The target is a NarL/FixJ family DNA-binding response regulator from Hymenobacteraceae, possibly just one domain of it: MQLSIAQIIGKQIAVLDVDGLKVYEKLQESYKPHEKIVLSFEGLRHVTSAFLNAALGRFLLSTPQPEEAKSAIELNGIDNRAILNKVNEIYKLALDPKAREIRENARNQELGIHE

The starting design is a 67-residue minibinder: SKKRKKFDLEDEDDEDEDLDEYDLDQDEQYRINRRVYRRFKRRGGKDEEEFVKELKKSYRRAARRRQ

The two are predicted to dock like this:
């Protein structure tokens, strides 16, 4: 299955965290552990870490097995090393056992303690 | 005496500047992104590169305040 970021957000600038959430929702709707999703960056001119965190970062953090979720996503159309570097940093943080502990504690606090 | 002409619009090097390369707190960048976009759309803006230029101006202003 192929998802186009530019089509999902309706623009060529992937800057806003709220647009990242739109991509996150599409990933969640499409994700099946045994099937690949092709996420296309084709047509994007600007991509920020804020967008990527809200899309890819949030998606990986939302799964119990982020390594499996990462393997289910194939990235396509990245034509800029800066974008690739940001994606790799997102992957590193999402898959780091220490970062995973911090996320789980923060998630539990957000869902349980505030209420 | 030397005369200095400044074109306030932009330096050409700013066109290639990565939006994450500014010396900004991430929370501040998030707030600026949302504020600038809301303002841009409220004015009927459609040109995405104009929005990016407004972001860069706001990022530069915010980065200077931290100094």

At one side of the site, the binder's acidic loop meets target T48, S49 and K86. Its second helix lies against target V15, L16, D17 and A50, and its third covers target I13 and H46. Residues not marked as the target's belong to the binder. All structures and binding effects here are computed, and none has been tested by experiment.

Q: What do Y30->A in helix 2 and V52->I in helix 3 do?

A: They are predicted to improve binding, and this variant becomes the running best. Y30 rested on target A50, which alanine only grazes. Isoleucine keeps valine's contact with target H46, and its extra carbon extends the packing to target I13. Either swap could supply the gain.

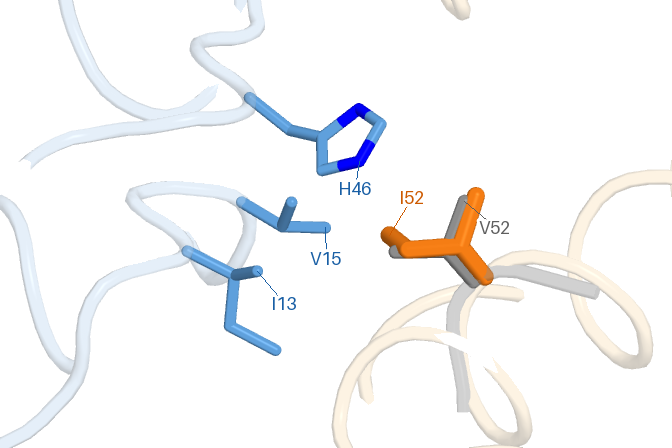
V52->I beside target I13, V15 and H46, with the old side chain gray, the new one orange and target residues blue. Each close-up shows one of several predicted models, with close polar atoms joined by dashes; the description keeps to bonds found in a majority of the models.

Q: How does helix 2 take Q26->E, N33->D and R34->E?

A: The set is computed to be strongly unfavorable, with no reliable placement of the binder. N33 had hydrogen-bonded to the backbone of target V15, and R34 had formed a salt bridge with target D17. Acids here probably replace attraction with repulsion.

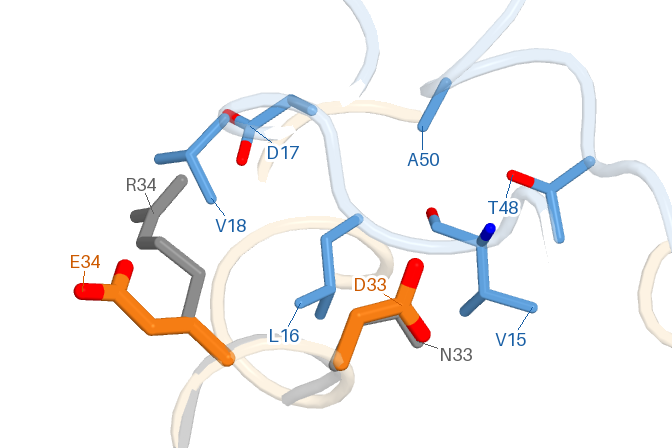
N33->D and R34->E, laid onto the earlier pose near target V15, L16 and D17.

Q: What follows from Q29->E, E48->L and I52->F?

A: The variant is predicted to bind far worse, and it docks differently. Positions 48 and 52 abandon the patch around target I13, R45 and H46: leucine lands on target L61 and S62, phenylalanine on target N53, A54 and R58. Position 29, previously just brushing target T48, pairs with target K86, apparently without compensating.

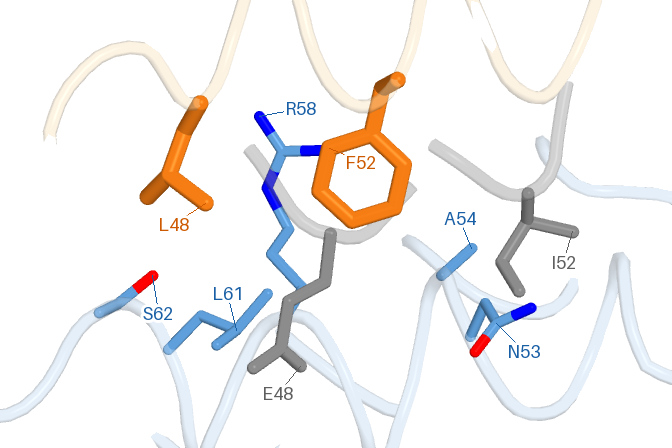
E48->L and I52->F near target N53, A54, R58, L61 and S62, with the old binder overlaid on the new pose.

Q: What about D20->E in the loop, with I52->M?

A: These swaps are predicted to diminish binding sharply. D20 touched target T48 and hydrogen-bonded to target S49, whereas glutamate retains only the salt bridge to target K86. Methionine holds target H46 but loses target I13. Shape seems to matter even when charge and hydrophobicity are preserved.

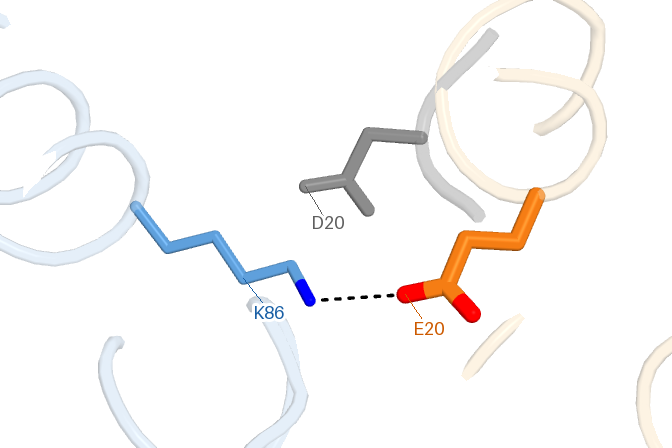
D20->E beside target K86, with the old binder overlaid on the new pose.

Q: How do Q26->I, A30->P and L55->D fare?

A: They are predicted to impair binding severely, and no dependable pose emerges. All three original residues touched the target only lightly. Proline may distort helix 2, while aspartate may put an unpaired charge beside the nonpolar target V15.

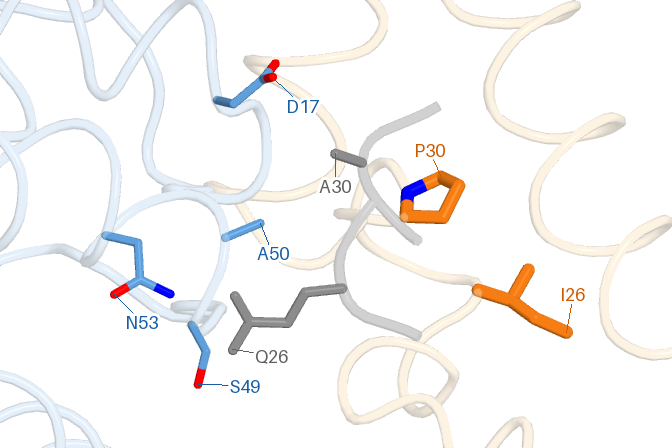
Q26->I and A30->P, laid onto the earlier pose near target D17, S49, A50 and N53.

Q: What if Q26->I comes with D11->A?

A: This pair is predicted to boost binding, and both swaps enter the running best. Isoleucine settles against target N53, which glutamine only skimmed, while position 11 has no lasting contact either way. The loop also rearranges: E21 hydrogen-bonds to target S49 and the L19 backbone to target K86, as D20 gives up some contacts. I26 is the likelier contributor, though it is not tested alone.

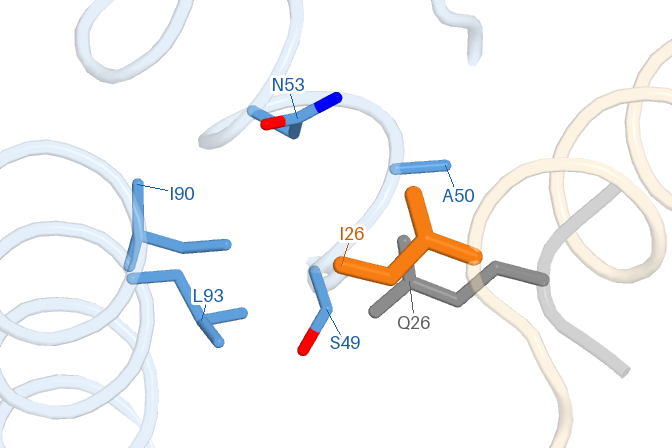
Q26->I among target S49, A50, N53, I90 and L93.

Q: What comes of D23->G in the loop and A62->V in helix 3?

A: The result is computed to be unfavorable. Neither position steadily touches the target, yet L19 and E21 lose their new hydrogen bonds, and D20 resumes its hold on target S49 and K86. Glycine's flexibility may change how the loop lies.

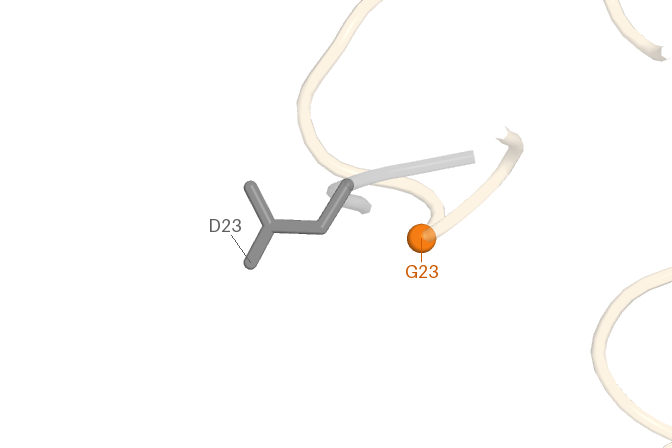
D23->G, with no target residue close enough to draw.

Q: And K41->I with R43->A, both in helix 2?

A: Predicted binding is essentially unchanged, so the running best stays. Neither position engages the target before or after, which probably explains why their charges are dispensable.

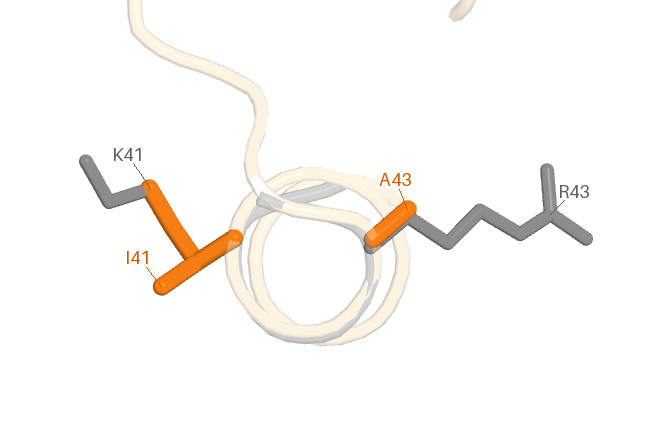
K41->I and R43->A, with no target residue close enough to draw.

Q: What happens with Y22->F, A30->E and K53->R?

A: Together they are predicted to impair binding greatly. Positions 22 and 53 stay off the interface. A30 sat against target D17, and glutamate now brings a like charge to that spot, making repulsion a plausible cause. The loop also loses hydrogen bonds to target S49 and K86.

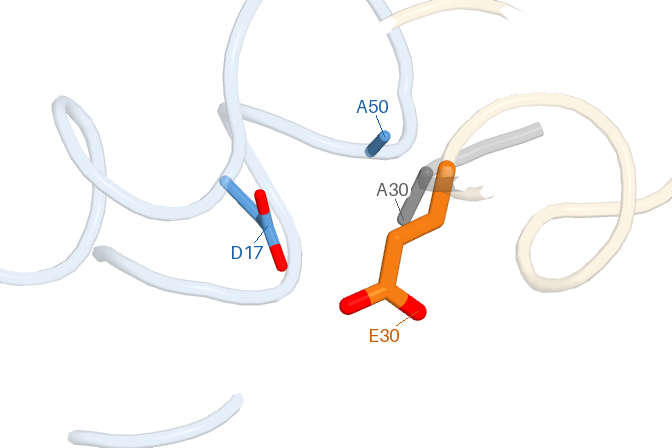
A30->E beside target D17 and A50.

Q: How does the binder respond to D16->E and Y37->F?

A: It is predicted to bind about as well, and neither swap is kept. Phenylalanine lies on target L16 as tyrosine did, suggesting that the ring matters more than the hydroxyl. Position 16 trades one glancing contact for another.

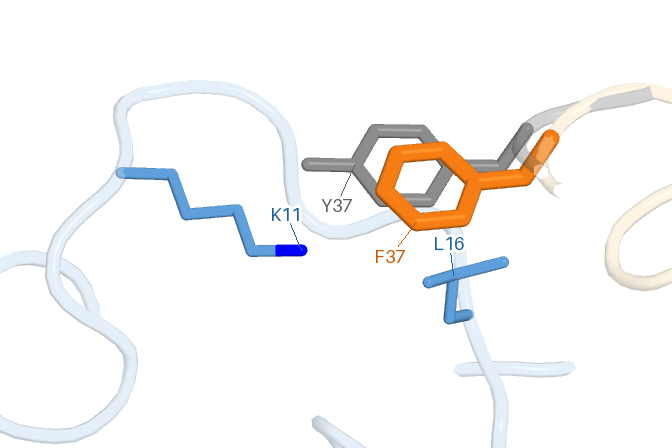
Y37->F beside target K11 and L16.

Q: What do D16->F, L19->A and L55->F bring?

A: The combination is computed to be highly unfavorable. Position 16 drifts clear of the target, and position 19 loses its backbone bond to target K86. F55 reaches beyond target V15 to target H46 and T48, but the binder shifts and E49 loses its bond to target H46. The larger ring may displace its neighbors.

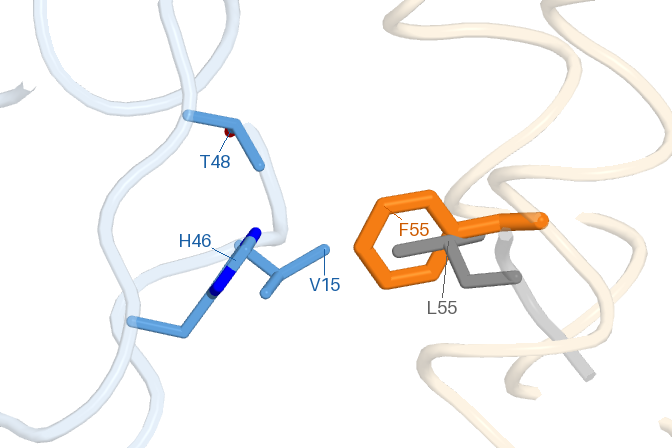
L55->F against target V15, H46 and T48.

Q: Where do D18->F, I26->N and A30->Y lead?

A: This variant is predicted to bind much worse. D18 had hydrogen-bonded to target H46 and V47 and paired with target K86. Phenylalanine packs broadly there, but its ring cannot replace those polar bonds. N26 hardly reaches target N53, Y30 adds contact with target A50, and in the shifted pose E21 loses its salt bridge to target K86.

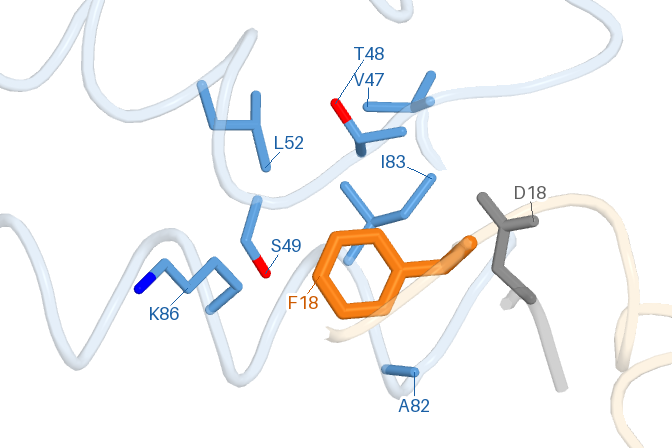
D18->F among target V47, T48, S49, A82, I83 and K86.

Q: What is the effect of E21->Q and E49->I?

A: They are predicted to diminish binding greatly. E21 had engaged target S49 and K86, and E49 target R45 and H46, each combining hydrogen bonding with a salt bridge. Neither neutral replacement keeps a steady contact, so charge probably helps secure these side chains.

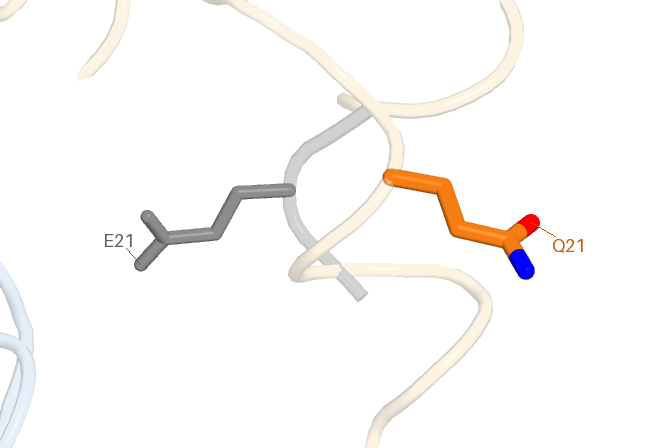
E21->Q, with the old binder overlaid on the new pose and no target residue close enough to draw.

Q: How about D18->Q with N33->F?

A: The pair is computed to be very unfavorable, leaving the binder's position uncertain. Glutamine lacks the charge that D18 offered target K86, and phenylalanine cannot reproduce an amide's bond to the backbone of target V15. Either loss could be responsible.

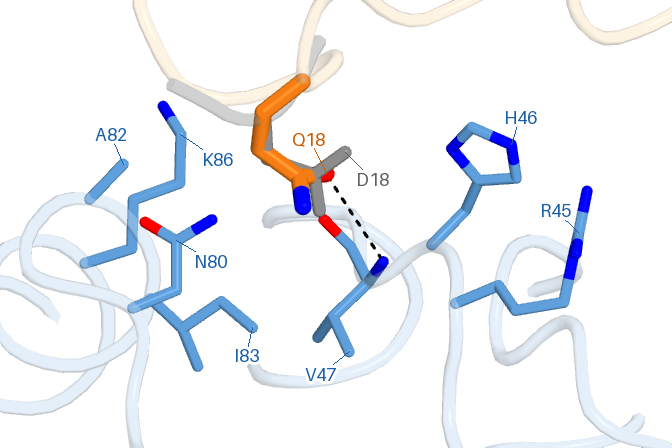
D18->Q near target H46, V47, A82 and K86.

Q: What results from A30->R and E49->D?

A: Computed binding stays about level, and the running best is retained. Arginine lies against target D17 as alanine did, though R34 loses its packing there. The shorter D49 keeps the salt bridge to target R45 but drops the bond to target H46, hinting that charge is the more important feature.

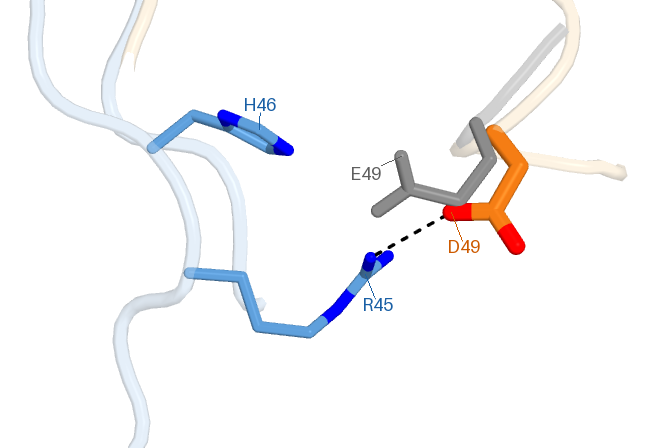
E49->D beside target R45 and H46.

Q: How do A30->N, N33->Y and F51->W turn out?

A: They are predicted to impair binding heavily, and no trustworthy pose results. A30 had rested on target D17, N33 on target V15, and F51 on target I13 and V15. Larger side chains may not fit along this stretch.

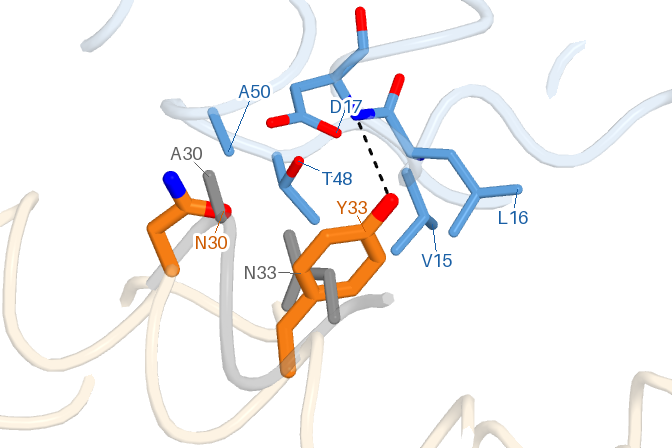
N33->Y and A30->N near target V15, L16, D17 and A50.

Q: What do Q29->Y and L55->V change?

A: The variant is predicted to bind worse. Q29 had hydrogen-bonded to the backbone of target A50, which tyrosine merely brushes, and valine falls short of leucine's contact with target V15. E21 also loses its salt bridge to target K86.

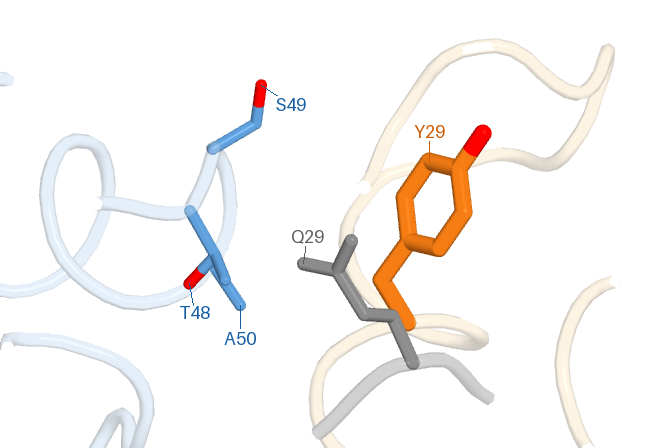
Q29->Y beside target T48, S49 and A50.

Q: What about D25->P, K41->I and E48->N?

A: These swaps are computed to be favorable, and all three join the running best. N48 stays against target I13 without glutamate's salt bridge to target R45, while positions 25 and 41 make no steady contact. Q29 gains a bond to the backbone of target S49, and I52 loses touch with target I13. The contacts do not clearly explain the gain, although proline might stiffen the loop just before helix 2.

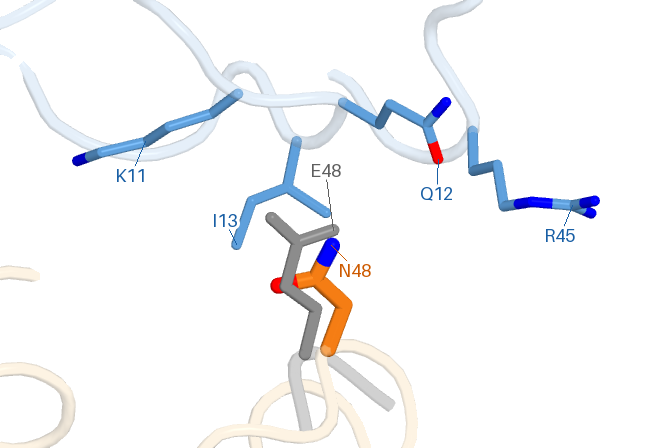
E48->N near target K11, Q12, I13 and R45.

Q: What happens when E21->Q is paired with F51->L?

A: The pair is predicted to diminish binding steeply. Glutamine again lets go of target S49 and K86, and leucine keeps target I13 but loses the ring's contact with target V15. The binder shifts, and Q29 loses its bonds to the target backbone.

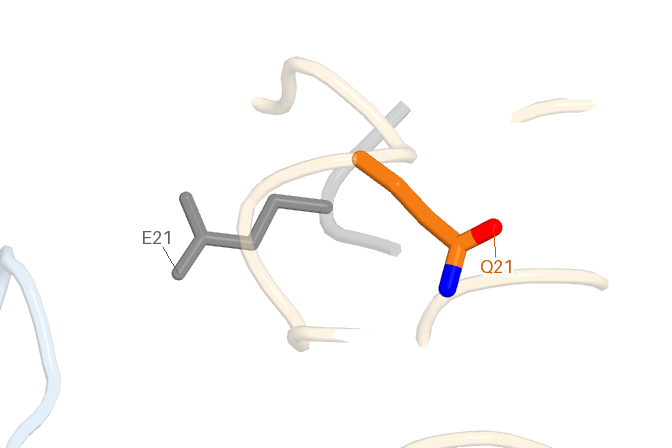
E21->Q, with the old binder laid onto the new pose and no target residue within drawing range.

The best design overall carries D11->A, D25->P, Q26->I, Y30->A, K41->I, E48->N and V52->I, and is predicted to bind far better than the start: SKKRKKFDLEAEDDEDEDLDEYDLPIDEQARINRRVYRRFIRRGGKDNEEFIKELKKSYRRAARRRQ

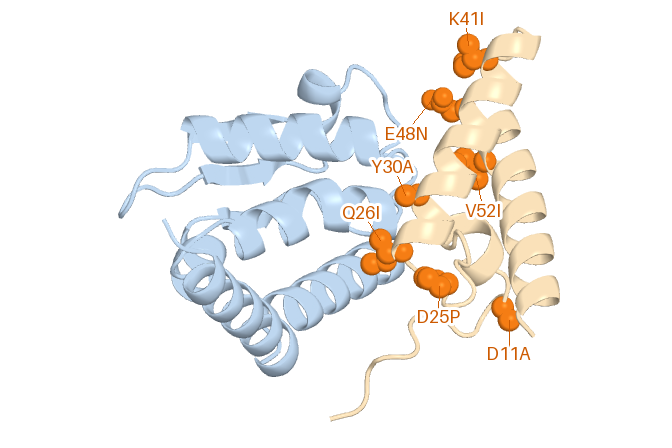
The final complex, with the target pale blue, the binder pale orange and side chains that differ from the start as orange spheres.

Because the swaps come in groups, preferences at single positions are inferences. The predictions favor an acidic loop facing target S49 and K86, with glutamate at 21 and aspartates retained at 18 and 20. They also favor arginine at 34 opposite target D17, and an acid at 49 near target R45 and H46. Amides at 29 and 33 suit the target's backbone.

For packing, the predictions favor isoleucine at 26 on target N53, an aromatic ring at 37 on target L16, phenylalanine at 51 on target I13 and V15, isoleucine at 52 on target H46, and leucine at 55. Alanine suits position 30, where arginine is also tolerated, and asparagine serves at 48. They disfavor acids facing target D17, proline at 30 within helix 2, neutral replacements at 18 or 21, and larger aromatic side chains at 29, 33, 51, 52 or 55.